# Side-chain swaps in a minibinder against a bacterial adenine DNA glycosylase

The starting design is a helical, arginine-rich minibinder of 67 residues with an acidic tail. Modeling finds no reliable way to seat it on its target, a bacterial adenine DNA glycosylase.

Target sequence: MHQKVHKSLLTWYAQHGRHDLPWRTTDIPYHIYLSEIMLQQTQVKTVLERFYFPFLERFPTLADVATSELDDVLKKWEGLGYYTRARNLHNAARQCNGILPTNAHDLMKLSGIGRSTAHAIAAFAYHEPLPILDANVKRILHRYFALKERDEKKLWEYAYRLFDTKHPYAYNQAMMDVGALICLPKKPLCESCPFELWCEGKNSPLSYPLPKKQTIKPIRTRNIIVYHNNNRYALRQRSNKFLHGLWGFYETTEPSTAEHLGHITQHYSHFTLEAEIYLSADTCSEEGFEWFEIDEIAELSLSRADHKVVSLLQVKT

Starting binder: QKLTRLERYLARRYGRGSRIFEAYVRMLRAYRNGGPEERRAATREWRAARRRRNDRSDNDHDFDFDD

The two are predicted to dock like this:
């Protein structure tokens, strides 16, 4: 019976929930929205300690994000990773002119806001009785209902089936905390789980869902040519989709006879970069490059790979 | 009154009695309880307080909130 399950969950949440997280102690929609974006693929500790408060200090309102340059947003995102989130946040702020829509349907029209994120914002900021289906909730539902197949349409049906329409806010927060603290990906703590008595997958939780087939990550090889003149270095702001808006040194697949500085390896989500780094006193004839002193480069938003190139430059000087 | 975690962070950066801190707190309250005009007015006040602090800095004023 769902009433008994919901009571068990909410009793557990009252006693063990993370009630003091700053995005749970505010009703300002922008603050809640920012937290939902930052927490995509980033742990609570990292977001809380390094990013959330400094971002809100720099951009007190969503309108401040909308009227800023993309580079300003990326600088405050530096080190958090997954920079598409920051670009989408900036685009979304501009799309809504700094005024966040108040329902899930209109939220989904904004860059980077899918159904689960829209439901989370609508539920937490605007009190709509909507279930959330993020990675934590998906894992719980797969195990609770013993679901082997990765079928998101069906998983939404199960999300609504378990959902507590009488206590939607507490239910959604409790589900997040069960996923983060109890129903862990690799070592679920089923003996402490508020769902234990009803969970169909408790005897073999790691069986749900079936594993995805892994894709082989390709290796991309590049030559990075650092053009220099009078203690200035040539960088260009990327306009392509990958690393869009970040500054970087010239990349080519063509061989170089310039002075070799070193080699870098950088792991990205979709490929691994292997790059040989060269220093050239030749004139950079490529479009869009600007010249910076080393101290000025420190103020630019760089990829992790380009940060490694800067480190090599500083060793040679 | 108890400060939220965001308010504590700002109090450490600016000082609890400072104009910039109090302006930020008023802005938060306007977003919680106020209408659009109150929000715009509070935002303008905070930006003005931030500019005045930067203009009085003997050091380069860099808007530096680094940890």
């Amino acid at each position: 019976m769902h009433q008994k399950v919901h009571k068990s969950l909410l009793t557990w949440y009252a006693q063990h929930g993370r009630h003091d997280l700053p995005w749970r102690t505010t009703d300002i929609p922008y603050h809640i929205y920012l937290s939902e974006i930052m927490l995509q693929q980033t742990q609570v500790k990292t977001v809380l300690e390094r990013f959330y408060f400094p971002f809100l200090e720099r951009f007190p309102t969503l309108a401040d994000v909308a009227t800023s340059e993309l580079d300003d947003v990326l600088k405050k995102w530096e080190g958090l990773g997954y920079y598409t989130r920051a670009r989408n946040l900036h685009n979304a702020a501009r799309q809504c002119n700094g005024i966040l829509p108040t329902n899930a349907h209109d939220l989904m029209k904004l860059s980077g806001i899918g159904r689960s994120t829209a439901h989370a914002i609508a539920a937490f900021a605007y009190h709509e009785p909507l279930p959330i289906l993020d990675a934590n909730v998906k894992r719980i539902l797969h195990r609770y209902f013993a679901l082997k197949e990765r079928d998101e349409k069906k998983l939404w049906e199960y999300a609504y089936r378990l959902f507590d329409t009488k206590h939607p806010y507490a239910y959604n927060q409790a589900m997040m905390d069960v996923g983060a603290l109890i129903c862990l990906p690799k070592k679920p703590l089923c003996e402490s789980c508020p769902f234990e008595l009803w969970c169909e997958g408790k005897n073999s939780p790691l069986s749900y869902p079936l594993p995805k087939k892994q894709t082989i990550k390709p290796i991309r090889t590049r030559n990075i040519i650092v053009y220099h003149n009078n203690n200035r270095y040539a960088l260009r702001q990327r306009s392509n989709k990958f690393l869009h808006g970040l500054w970087g040194f010239y990349e080519t697949t063509e061989p170089s006879t310039a002075e070799h500085l070193g080699h870098i390896t950088q792991h990205y989500s979709h490929f691994t970069l292997e790059a040989e780094i060269y220093l050239s006193a030749d004139t950079c004839s490529e479009e869009g490059f600007e010249w910076f002193e080393i101290d000025e480069i420190a103020e630019l938003s760089l990829s992790r790979a380009d940060h490694k190139v800067v480190s090599l430059l500083q060793v040679k000087t | 009154q108890k400060l939220t975690r965001l308010e504590r962070y700002l109090a450490r950066r600016y000082g609890r009695g400072s104009r910039i801190f109090e302006a930020y707190v008023r802005m938060l309250r306007a977003y919680r309880n106020g209408g659009p005009e109150e929000r715009r007015a509070a935002t303008r006040e905070w930006r003005a307080a931030r500019r005045r602090r930067n203009d009085r800095s003997d050091n380069d004023h860099d808007f530096d909130f680094d940890d």

All structures here are computed, so every effect on binding is a prediction, not a measurement. Each variant is built on the best design so far, called the reference, and compared with it.

## Leucine 10 to lysine

Relative to the reference, still the starting design, the leucine 10 to lysine variant is predicted to bind worse. The swap puts a positive charge in place of a hydrophobic side chain in the binder's first helix. Neither design docks convincingly, so contacts cannot explain the difference. Leu10 stays.

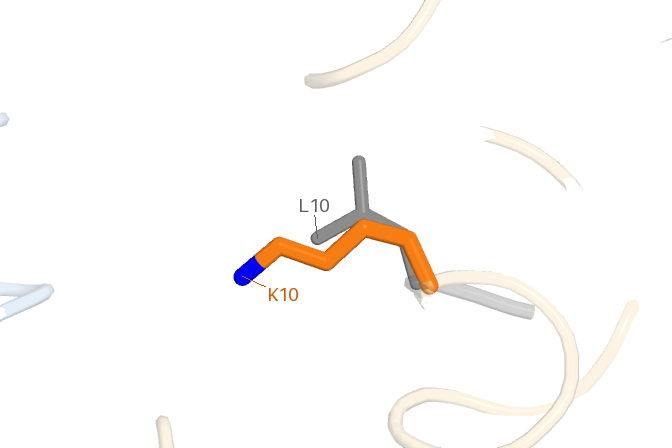
Leucine 10 to lysine, with the old binder laid onto the new pose, the old side chain gray and the new one orange; target residues, blue in close-ups, are too distant to appear. Each close-up shows one of several predicted models, with close polar atoms joined by dashes; the text goes by what most predictions agree on, which may be fewer bonds.

## Tyrosine 9 to methionine, tryptophan 46 to arginine

With tyrosine 9 changed to methionine and tryptophan 46 to arginine, predicted engagement of the target wanes. The binder loses aromatic rings from its first and third helices. Its placement remains uncertain, leaving no structural explanation, and both swaps are dropped.

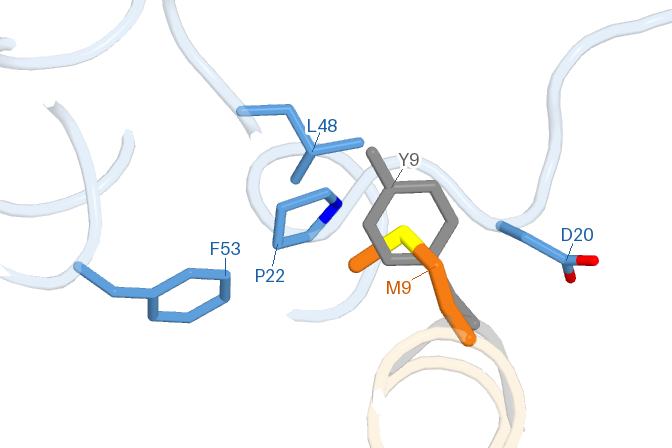
Tyrosine 9 to methionine near target Asp20, Pro22, Leu48 and Phe53, with the old binder laid onto the new pose.

## Arginine 5 to histidine, tyrosine 31 to glutamine

In terms of predicted binding, arginine 5 to histidine with tyrosine 31 to glutamine is an improvement over the reference. A credible pose now appears. His5, in the binder's first helix, hydrogen bonds to the side chain and backbone of target Asp20 and rests against target Pro22, Thr25 and Phe53. A compact ring with polar nitrogens plausibly suits this partly polar, partly hydrophobic patch.

Gln31, in the second helix, only grazes target Ile28, Pro60 and Thr61. His5 has the richer contacts, but the swaps arrive together and neither can take sole credit. This variant becomes the reference.

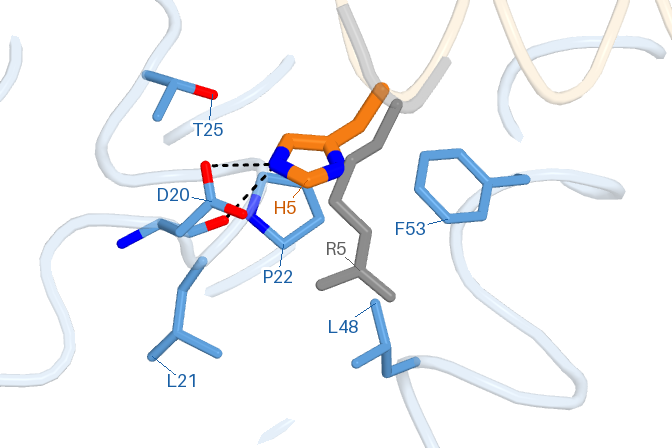
Arginine 5 to histidine among target Asp20, Leu21, Pro22, Thr25, Leu48 and Phe53.

## Arginine 32 to lysine, threonine 43 to serine

The modeled effect of arginine 32 to lysine with threonine 43 to serine is favorable. In the binder's second helix, Lys32 keeps arginine's salt bridge to target Asp27 but gives up its contact with target Ile28. In the third helix, Ser43 loses threonine's faint touch on target Thr61.

Elsewhere, binder Gln31 settles against Thr61, while binder Tyr24 stops leaning on target Glu57. These mixed changes do not clearly explain the gain. Both swaps carry forward.

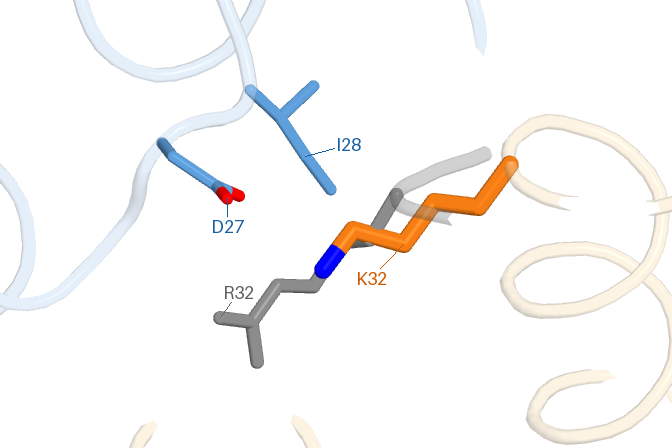
Arginine 32 to lysine beside target Asp27 and Ile28.

## Tyrosine 24 to phenylalanine, asparagine 33 to tyrosine, tryptophan 46 to tyrosine

Relative to the reference, the variant combining tyrosine 24 to phenylalanine, asparagine 33 to tyrosine and tryptophan 46 to tyrosine is expected to bind better. Binder Trp46 lay against target Glu57 and Pro60. Tyr46 keeps the proline contact and adds a hydrogen bond to the Glu57 backbone, so it offers both a flat ring and a polar anchor.

Without a hydroxyl, binder Phe24 loses the hydrogen bond to the backbone of target Leu56 and only skims Leu56 and Pro60. Binder Tyr9 also loses a hydrogen bond to Glu57, and position 33 has no lasting target contact in either form. The new bond from Tyr46 may help offset these losses, though it is not tested alone. All three swaps are kept.

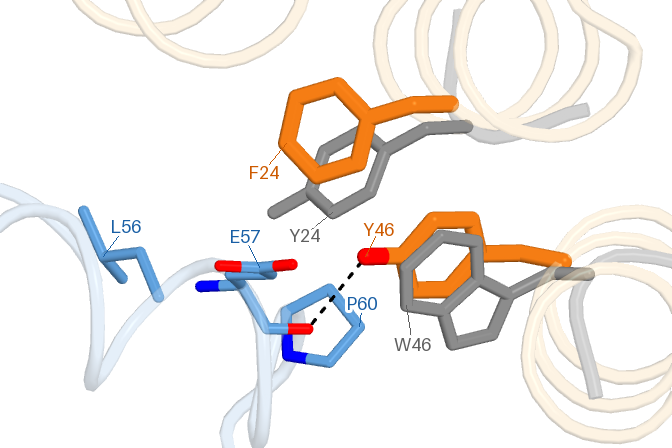
Tryptophan 46 to tyrosine and tyrosine 24 to phenylalanine, with target Leu56, Glu57 and Pro60.

## Leucine 10 to alanine

Engagement of the target by the leucine 10 to alanine variant is predicted to weaken. Binder Leu10 lies against target Glu57, which alanine is too short to reach. Binder Tyr9 regains its hydrogen bond to Glu57, and binder Arg50 bonds to the backbone of target Glu57 and Arg58, but this apparently does not compensate.

A glutamate has a nonpolar stem as well as a charged tip, and covering that stem may be leucine's contribution. Leu10 is retained.

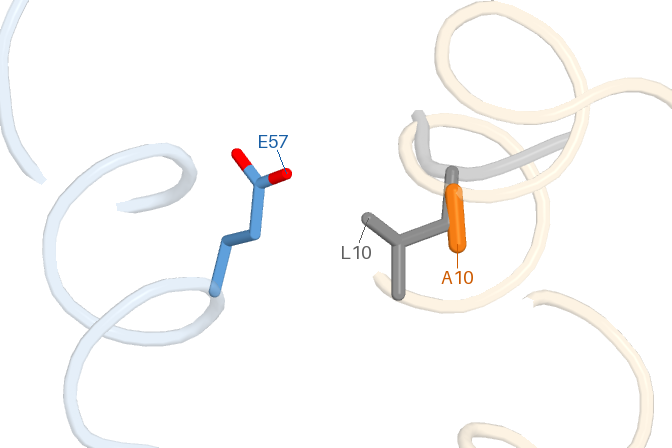
Leucine 10 to alanine next to target Glu57.

## Histidine 5 to arginine, arginine 13 to glycine, glutamine 31 to methionine

In terms of predicted binding, combining histidine 5 to arginine, arginine 13 to glycine and glutamine 31 to methionine is a large step backward. The binder no longer has a dependable pose. The swaps remove His5 from target Asp20 and its neighbors, Arg13 from its salt bridge with target Glu57, and Gln31 from target Thr61. Glycine may also loosen the first helix. Any of these could contribute, and the reference stands.

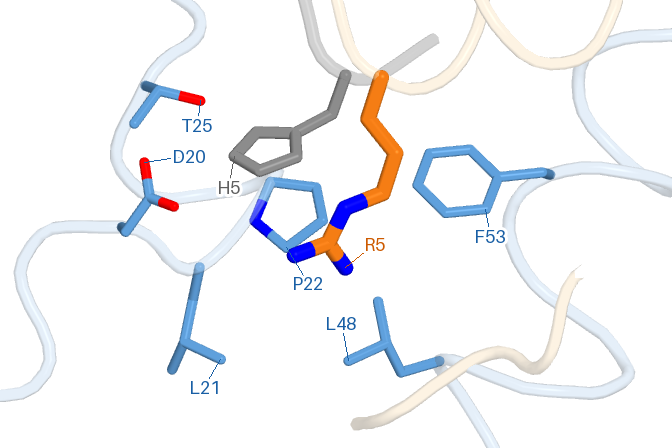
Histidine 5 to arginine, with the variant laid onto the earlier pose near target Asp20, Pro22, Thr25 and Phe53.

## Leucine 28 to methionine

The computed effect of leucine 28 to methionine on binding is favorable. Leu28, in the binder's second helix, brushes target Ile28 and His31. Methionine keeps those light contacts and also just reaches target Pro60. Its longer, flexible chain may follow this surface better, although the added contact is thin evidence. Met28 joins the reference.

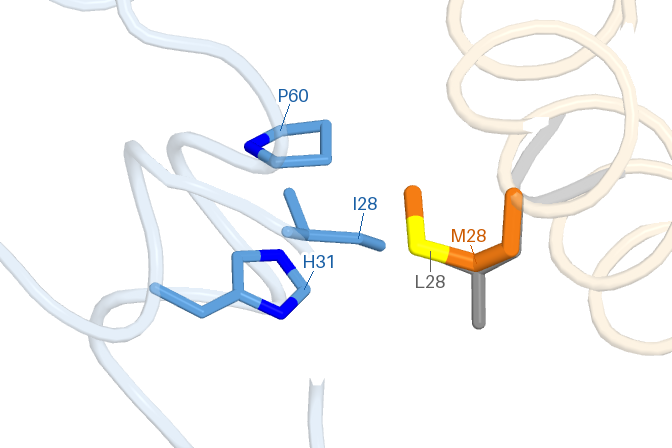
Leucine 28 to methionine facing target Ile28, His31 and Pro60.

## Methionine 27 to valine, phenylalanine 63 to threonine

Relative to the reference, the variant pairing methionine 27 to valine with phenylalanine 63 to threonine is predicted to bind better. Binder Val27 sits against target Pro60, as methionine did, while position 63 in the tail makes no persistent contact before or after.

The visible changes are nearby: binder Phe24 and Met28 now press on Pro60, and binder Lys32 meets target Ile28. The smaller valine may let the second helix nestle closer, though a role for the tail swap cannot be excluded. Both are adopted.

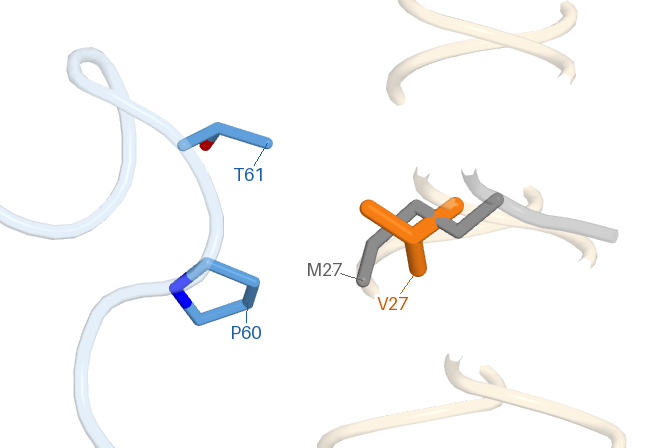
Methionine 27 to valine beside target Pro60 and Thr61.

## Lysine 2 to proline, leucine 6 to alanine, alanine 23 to phenylalanine

With lysine 2 changed to proline, leucine 6 to alanine and alanine 23 to phenylalanine, predicted engagement falls sharply. The model can no longer place the binder with confidence. Of the three original binder residues, only Leu6 has steady target contacts, with Phe53 and Leu56, so losing that hydrophobic fit is a plausible cause. The proline near the chain's start or the bulky ring in the second helix could also disturb the binder itself. None is kept.

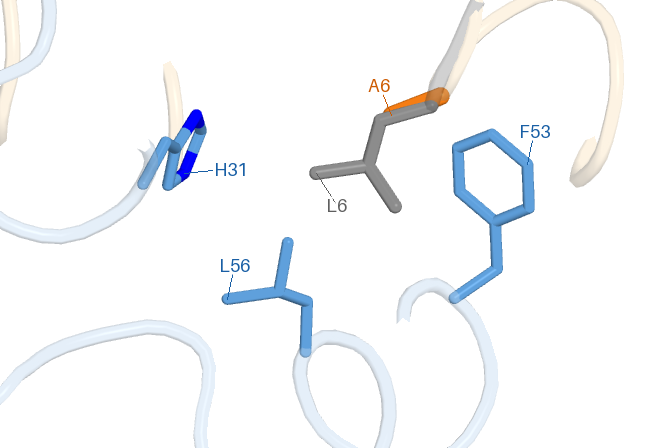
Leucine 6 to alanine, with the variant laid onto the earlier pose near target His31, Phe53 and Leu56.

## Arginine 13 to histidine

In terms of predicted binding, arginine 13 to histidine is a major setback. Binder Arg13 lies along target Glu57 and forms a salt bridge with it, whereas His13 holds no stable target contact. The pose shifts, and binder Tyr9 also stops resting on Glu57.

Histidine is shorter and mostly uncharged at neutral pH. Because this swap comes alone, it is good evidence that the position needs reach, positive charge or both. The reference keeps Arg13.

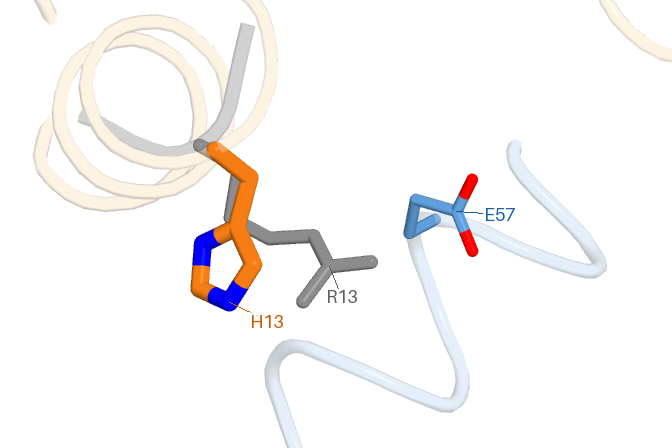
Arginine 13 to histidine near target Glu57.

## Phenylalanine 24 to leucine, glutamine 31 to proline

The predicted effect of phenylalanine 24 to leucine with glutamine 31 to proline is detrimental. Both binder positions keep their partners, Leu24 against target Pro60 and Pro31 against target Thr61. Binder Tyr9 gains a hydrogen bond to target Glu57, Met28 meets target His31, and Lys32 bonds to the backbone of target Asp27.

The losses fall in the third helix, where Tyr46 releases the Glu57 backbone and Arg47 loses its salt bridge to target Asp64. Proline lacks the backbone hydrogen that helices rely on, so it may distort the second helix and displace the third, though the swaps are not separated. Both are discarded.

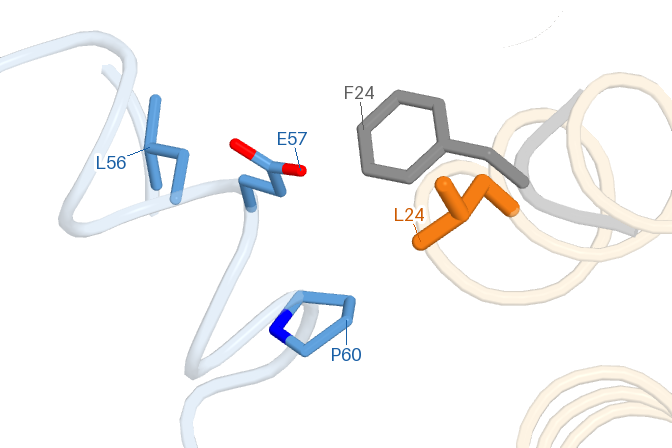
Phenylalanine 24 to leucine with target Leu56, Glu57 and Pro60.

## Arginine 13 to lysine, arginine 39 to threonine, aspartate 64 to proline

Relative to the reference, the variant with arginine 13 to lysine, arginine 39 to threonine and aspartate 64 to proline is expected to bind better. Binder Lys13, also long and positive, preserves the close contact and salt bridge with target Glu57. Thr39, in the third helix, fits against target Thr61, where arginine had no lasting partner. Binder position 64, in the tail, stays out of the interface.

In addition, binder Met28 meets target His31, Gln31 hydrogen bonds to the backbone of target Pro60, and Pro36 reaches target Ile99. A smaller residue at 39 may permit this closer approach, but the credit belongs to the set, which carries forward.

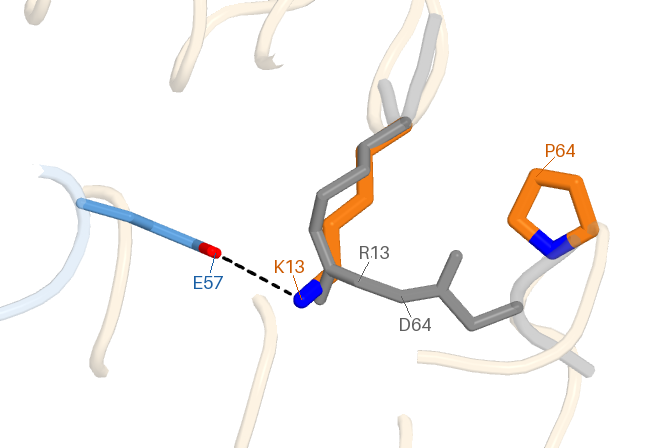
Arginine 13 to lysine and aspartate 64 to proline, with target Glu57.

## Lysine 13 to arginine, tyrosine 14 to histidine, methionine 28 to leucine

With lysine 13 changed to arginine, tyrosine 14 to histidine and methionine 28 to leucine, predicted engagement is about unchanged. Binder Arg13 holds target Glu57 as lysine does. Binder His14 keeps tyrosine's hydrogen bond to Glu57 but not its packing, and binder Leu28 leans on target Ile28 instead of His31.

These look like tolerated substitutions, although opposing effects could cancel, so methionine's earlier advantage may depend on its surroundings. The reference stays.

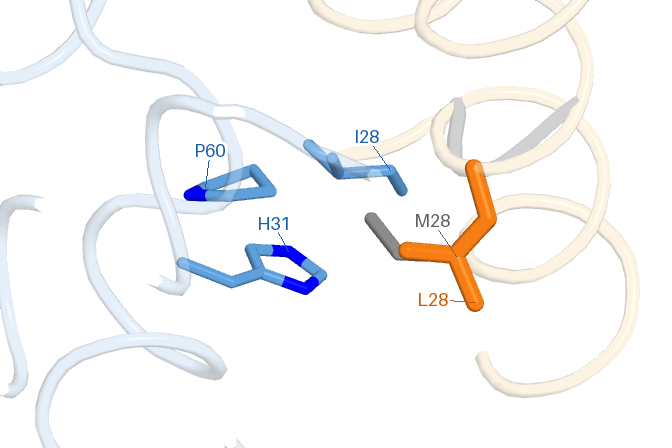
Methionine 28 to leucine among target Ile28, His31 and Pro60.

## The best design and what the target favors

The best design is the variant that introduced Lys13, Thr39 and Pro64. It is predicted to bind far better than the start, with a confidently modeled interface.

Final binder: QKLTHLERYLARKYGRGSRIFEAFVRVMRAQKYGGPEETRAASREYRAARRRRNDRSDNDHDTPFDD

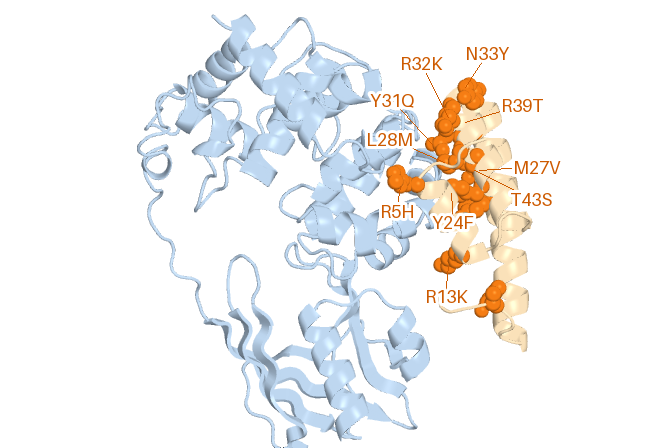
The final complex, with the target pale blue, the binder pale orange and side chains that differ from the start as orange spheres.

The predictions favor a binder that surrounds target Glu57. That means a long, positive lysine or arginine at binder position 13, leucine at 10, an aromatic ring at 9, a hydrogen-bonding ring at 14, and tyrosine at 46 reaching the glutamate's backbone. Further along the first helix, the favored arrangement has His5 bonding to target Asp20 and a hydrophobic Leu6 against target Phe53 and Leu56.

Around target Pro60, the models favor nonpolar surface from binder Phe24, Val27 and Tyr46, with methionine or leucine at 28 near target His31 and Ile28. Uncharged polar Gln31 and Thr39 suit target Thr61. At the rim, binder Ser43 and Arg47 engage target Asp64, Arg40 bonds to the backbone of target Asn97, and Pro36 touches target Ile99. Binder Arg50 lies close to the like-charged target Arg58, a possible liability left untested.

The predictions argue against histidine at binder position 13 and alanine or lysine at 10. On weaker evidence, from combined swaps, they also disfavor arginine at 5, alanine at 6, glycine at 13 and proline at 31 within the second helix.